The target is a VRR-NUC domain-containing protein.

Target sequence: MSAPSLAAALAGAPRRRAKKPRAQPEFEMQKALFEWARMPSVVRSMPGIDLLEGSMNGVKLTTAQAGKAKAAGMLKGSHDVRLPVARGRWIGLSIELKHGDNMPTDEQLAIGARLEAEGWRVHFVWDWLDAVKIITEYLSLPRPNVIALS

Starting minibinder sequence: NRAIRRLRALIRRLNELVVRLLDLRQEIRRLRRRGRSPRRTVRAQRRAIRESYRVIDEIYRVIVAAGLPEDEAAPFIRQARMYRRMLRRFAEN

A model of the two together, with the target as the first chain:
């Protein structure tokens, strides 16, 4: 740790804002969604939600951080939010968050189609409360009856 | 002990109200897409939002009345702040 203390770095000497940073509204949506998902009341009421995971897609990374993420298997076009919990006829849930008029990229659409072919439920949403609703409904579905297939 | 049980019950009530608000929001959107009046559903939404704010106020009242130390109160305050954020979003529709 060669830097000044983290507290000093964050305590906020005034910082010049030469320009507004590029907005990361999709990351802010993802952050809000996970703040909701991690609340103790939600965790207790929705078995399985503890496996909800988010990608780093919406986080600005330094070149070194991006290199580490790629080396660790980060997939370009992967969706922001996934829940690898089987419910109903689906083996998992995948949600891509979108802000404003942004549309899914061709890579995100292709990955979504591949996930659906594997048995995943896929959604694109433009409001994180819609993701909350989808996750809540998904986790209310019955667990699949694996025994009936044997 | 008693205060903690009360706070947990109030938080459970907020979770129930949020589930209801999610359903109402979806219904309002469905009615509008079909050209039907959402007036009755919007009124139910307003009542649920008001009740939710009342529950949040009660959470703060219980924390103060019980004199909960900051470390014991903090998890309840954090959850209440998240519920308030959600309520603002519900009110935007």

All structures and binding effects here are computed predictions, and none has been checked by experiment.

## Step 1: position 79

Swapping Q to Y at binder position 79 makes predicted affinity far lower. In the parent sequence, the best design so far, Q79 on helix 3 lies against target M39 and P40 and hydrogen-bonds to S41, including its backbone. The variant has no reliable placement, perhaps because a bulky ring cannot reproduce the amide's bonds.

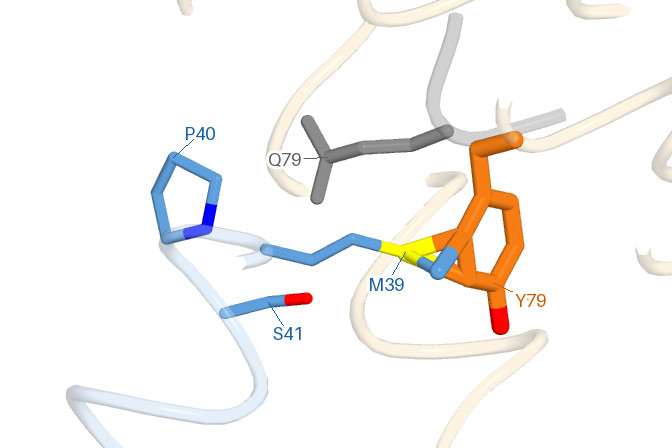
Q to Y at position 79, with the old side chain gray, the new one orange and target M39, P40 and S41 blue. Dashes in these pictures mark polar contacts in a single prediction; the text goes by what most predictions agree on, which may be fewer bonds.

## Step 2: positions 25 and 82

Together, R to N at position 25 and M to I at position 82 have a strongly negative predicted effect. R25, on binder helix 1, forms salt bridges with target D127 and D130, while binder M82 nestles against target E35, W36, M39 and W128. No dependable binding mode remains. Either the lost charge or the stiffer, branched isoleucine could be responsible.

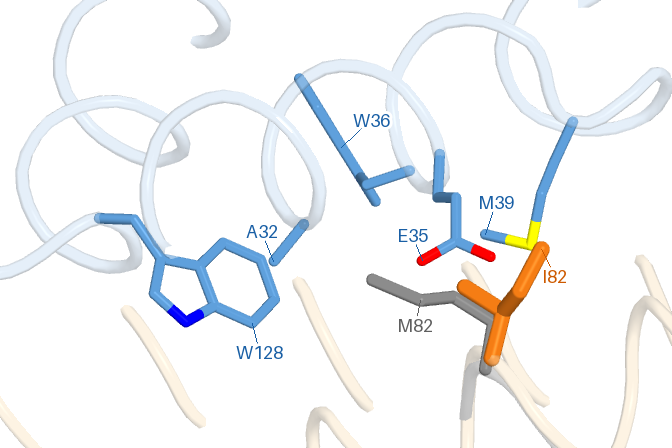
M to I at position 82, overlaid on the parent pose near target E35, W36, M39 and W128.

## Step 3: positions 85 and 86

The variant with R to M at position 85 and M to F at position 86 is far inferior by the score. On helix 3, R85 pairs with target E35, and M86 rests on target W36 and W128. Methionine cannot keep the salt bridge and phenylalanine may crowd the tryptophans, but the new pose is uncertain and the effects cannot be separated.

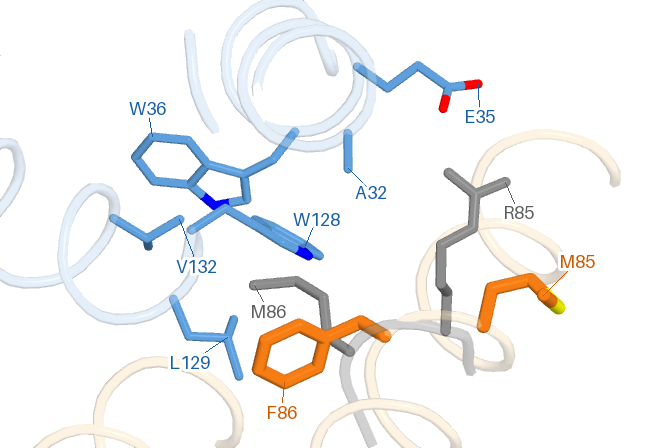
R to M at position 85 and M to F at position 86, overlaid on the parent pose near target E35, W36 and W128.

## Step 4: positions 23 and 25

Predicted affinity is much lower with D to E at position 23 and R to E at position 25. The parent sequence pairs D23 with target K133 and R25 with target D127 and D130; the variant does not dock convincingly. An acid facing these aspartates seems the likelier problem, though neither swap is tried alone.

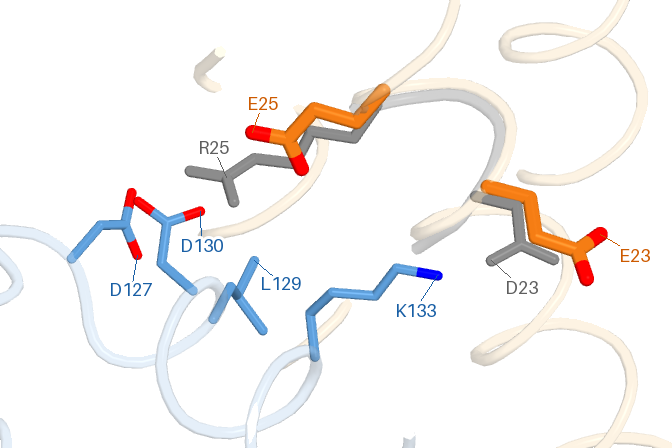
D to E at position 23 and R to E at position 25, overlaid on the parent pose near target D127, D130 and K133.

## Step 5: position 22

L to D at position 22 has a large negative predicted effect. The leucine, on helix 1, covers target V132 and K133, and without it the model cannot place the binder reliably. Aspartate probably gives up nonpolar contact and puts a charge where it is poorly solvated.

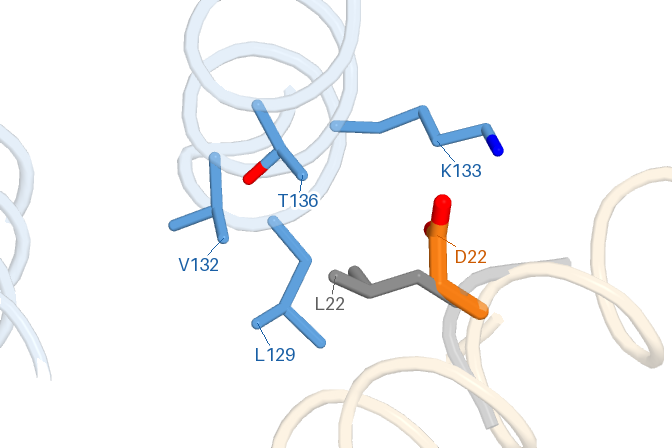
L to D at position 22, overlaid on the parent pose near target V132 and K133.

## Step 6: position 11

With I to T at position 11, predicted affinity is far higher. This helix 1 residue only grazes target S41 as isoleucine, and grazes S41 and R44 as threonine, while binder R29 loses its salt bridge to target D127. A small polar group may suit this polar edge, but the contacts do not explain so large a gain. T11 joins the parent sequence.

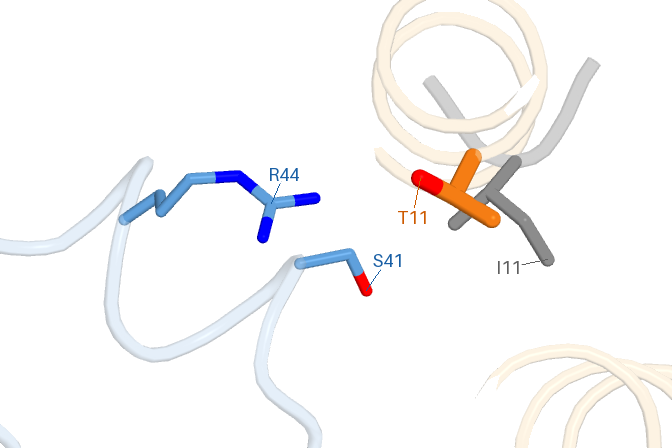
I to T at position 11, beside target S41 and R44.

## Step 7: position 15

Changing N to W at position 15 gives a design far inferior by the score. The asparagine on helix 1 hydrogen-bonds to target S45 and the backbone of S41. Tryptophan leaves the binding mode unresolved, plausibly because it is too large for this polar spot.

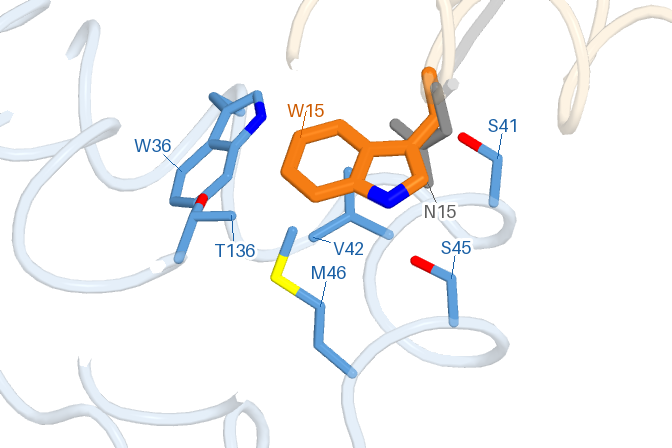
N to W at position 15, overlaid on the parent pose near target S41, V42 and S45.

## Step 8: position 25

The predicted effect of R to K at position 25 is strongly negative. Lysine keeps the salt bridges to target D127 and D130 but loses contact with target L129, which binder M86 now touches. Charge alone appears insufficient, and arginine's broad, flat guanidinium group may fit this site better.

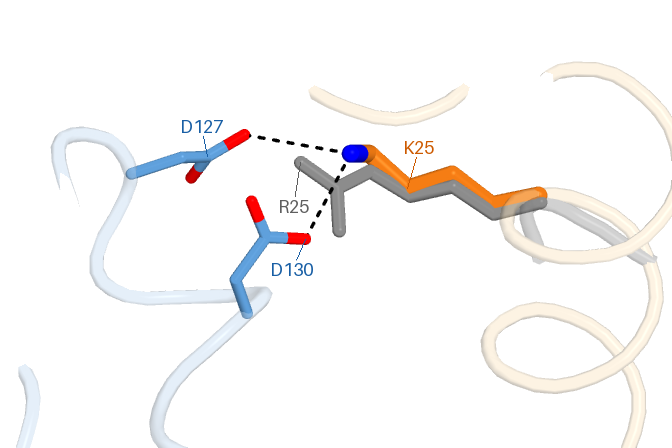
R to K at position 25 beside target D127 and D130, with the old binder overlaid on the new pose.

## Step 9: position 23

After D to Q at position 23, predicted affinity is lower. The aspartate pairs with target K133, although it also sits near the like-charged E137. Glutamine makes no lasting contact, which suggests that the salt bridge is worth more than relief from the repulsion.

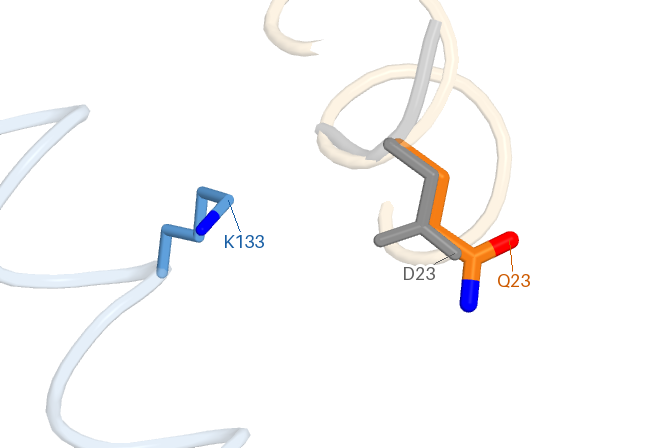
D to Q at position 23, beside target K133.

## Step 10: position 79

Q to I at position 79 is far inferior by the score. The binder shifts to another pose, with isoleucine against target P104 and L109 in place of glutamine's contacts with M39, P40 and S41. As with tyrosine, losing the amide probably removes an anchor.

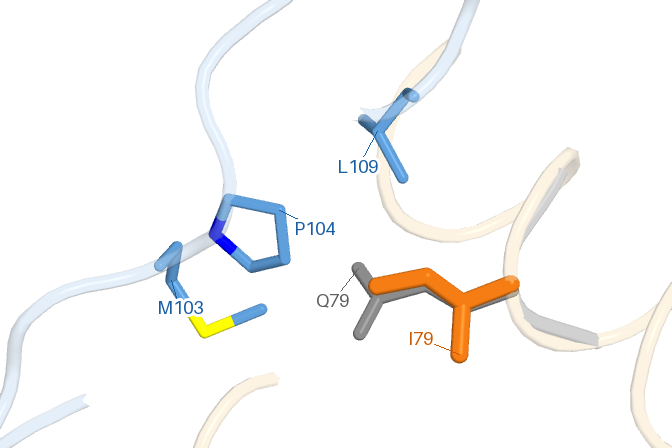
Q to I at position 79 near target M103, P104 and L109, with the old binder overlaid on the new pose.

## Step 11: position 82

Swapping M to H at position 82 leaves predicted affinity much lower. Methionine fits among target E35, W36, M39 and W128, whereas histidine yields no trustworthy complex. This largely nonpolar patch seems to prefer a flexible chain to a polar ring, a reading also compatible with the isoleucine variant in step 2.

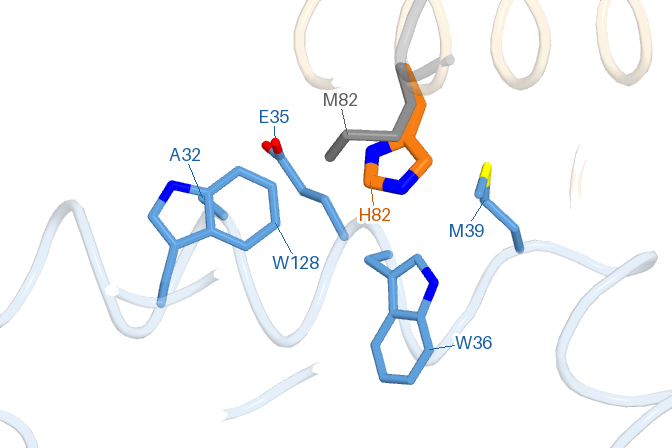
M to H at position 82, overlaid on the parent pose near target E35, W36, M39 and W128.

## Step 12: positions 52 and 89

S to G at position 52 and R to E at position 89 together have a positive predicted effect. Position 52, on helix 2, makes no persistent target contact before or after. On helix 3, position 89 trades a salt bridge with target D127 and contact with L129 for hydrogen bonding and packing with W128. The new acid lies close to target D127, and binder M82 loses contact with target W36, so the contacts are mixed and neither swap can take the credit. Both enter the parent sequence.

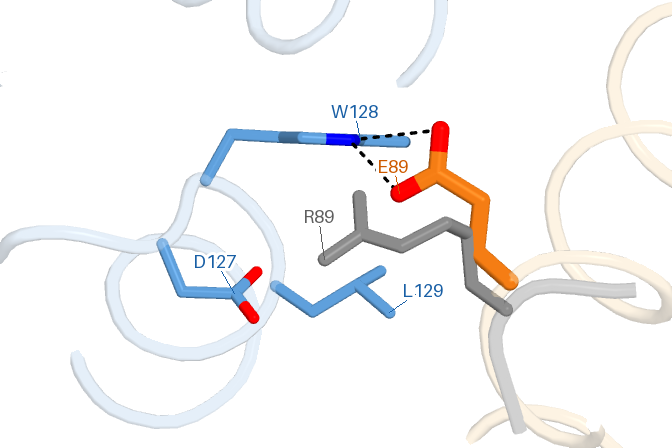
R to E at position 89, beside target D127, W128 and L129.

## Step 13: position 12

R to D at position 12 is superior by the score. Arginine at this helix 1 site has no stable partner, but aspartate forms a salt bridge with target R44, and binder T11 gains a hydrogen bond to the same residue. Complementary charge likely explains the gain, and D12 is carried forward.

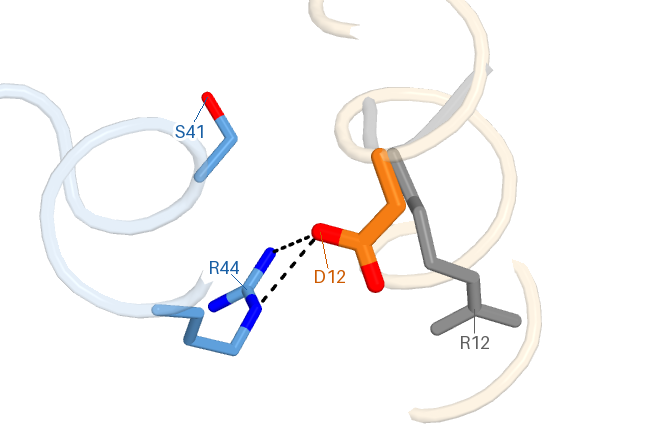
R to D at position 12, beside target S41 and R44.

## Step 14: position 86

For M to H at position 86, predicted affinity is far lower. Histidine still touches target W36 and W128 but no longer reaches V132, and binder Q79 loses its bond to the target S41 backbone. New packing by binder N15 and R25 does not compensate. A polar ring probably fills this hydrophobic site poorly.

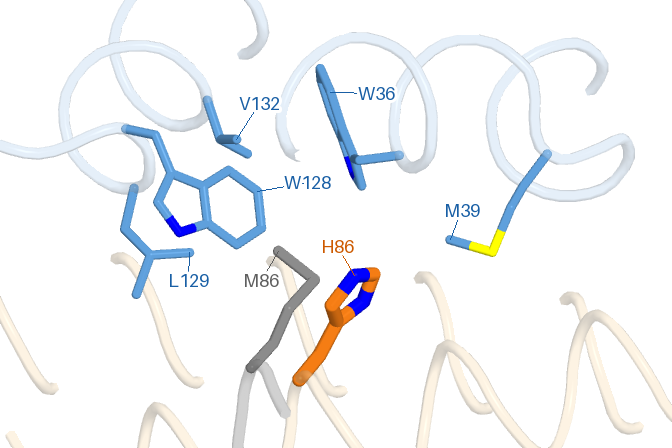
M to H at position 86, among target W36, W128 and V132.

## Step 15: position 89

Reverting E to R at position 89 has a roughly neutral predicted effect. Contacts with target W128 give way to the earlier salt bridge with D127 and packing on L129. Binder R85 also pairs with target E35, and binder V19 meets target T136. The tie cautions against crediting E89 for step 12, though it stays in the parent sequence.

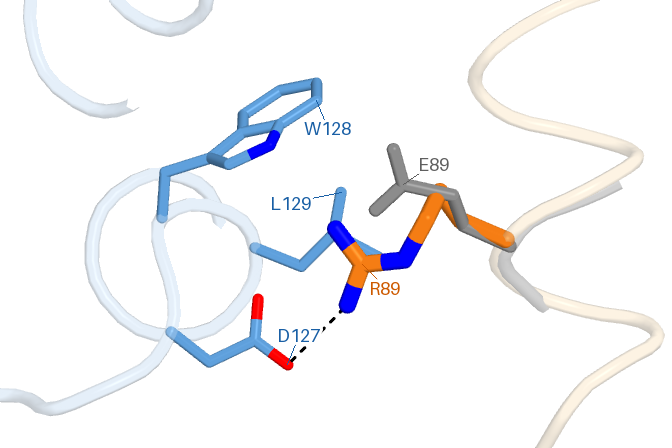
E to R at position 89, beside target D127, W128 and L129.

## Step 16: positions 8 and 19

With R to D at position 8 and V to L at position 19, both on helix 1, predicted affinity is essentially unchanged. Aspartate replaces a like-charge approach to target R44 with a salt bridge, and leucine settles against target T136, which valine only brushes. These contacts do not explain the lack of gain. Neither swap is kept.

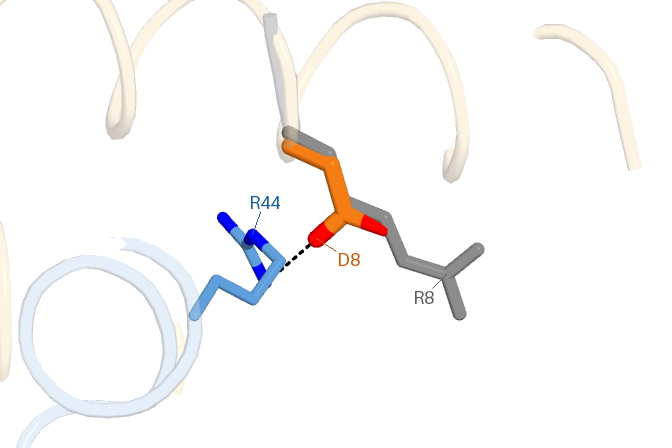
R to D at position 8, beside target R44.

## Resulting design

The best design carries I to T at position 11, R to D at position 12, S to G at position 52 and R to E at position 89. Its predicted affinity is far higher than that of the start, and its interface is modeled with confidence.

Final sequence: NRAIRRLRALTDRLNELVVRLLDLRQEIRRLRRRGRSPRRTVRAQRRAIREGYRVIDEIYRVIVAAGLPEDEAAPFIRQARMYRRMLREFAEN

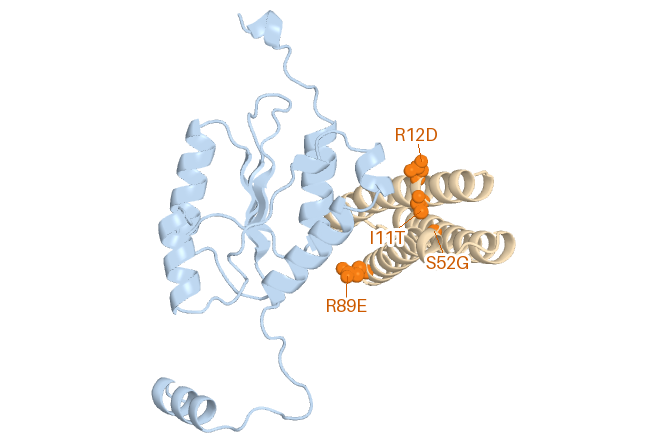
The final complex, with the target pale blue, the binder pale orange and side chains that differ from the start as orange spheres.

## What the predictions favor

The predictions favor a nonpolar center on binder helices 1 and 3: leucine at 22 against target V132 and K133, and flexible methionines at 82 and 86 over target M39, W36 and W128. Binder Y83 and F90 also make contact but are never varied.

Around that center, they favor closely matched polar groups. The binder does best with amides at 15 and 79 for target S45 and S41, arginine at 25 for target D127 and D130, an acid at 23 for target K133, and threonine at 11 with aspartate at 12 near target R44. Position 89 accepts either glutamate or arginine, and positions 8 and 19 tolerate the paired swap.

The predictions argue against an acid at 22, histidine at 82 or 86, bulky or nonpolar replacements for the amides, and even a conservative lysine at 25.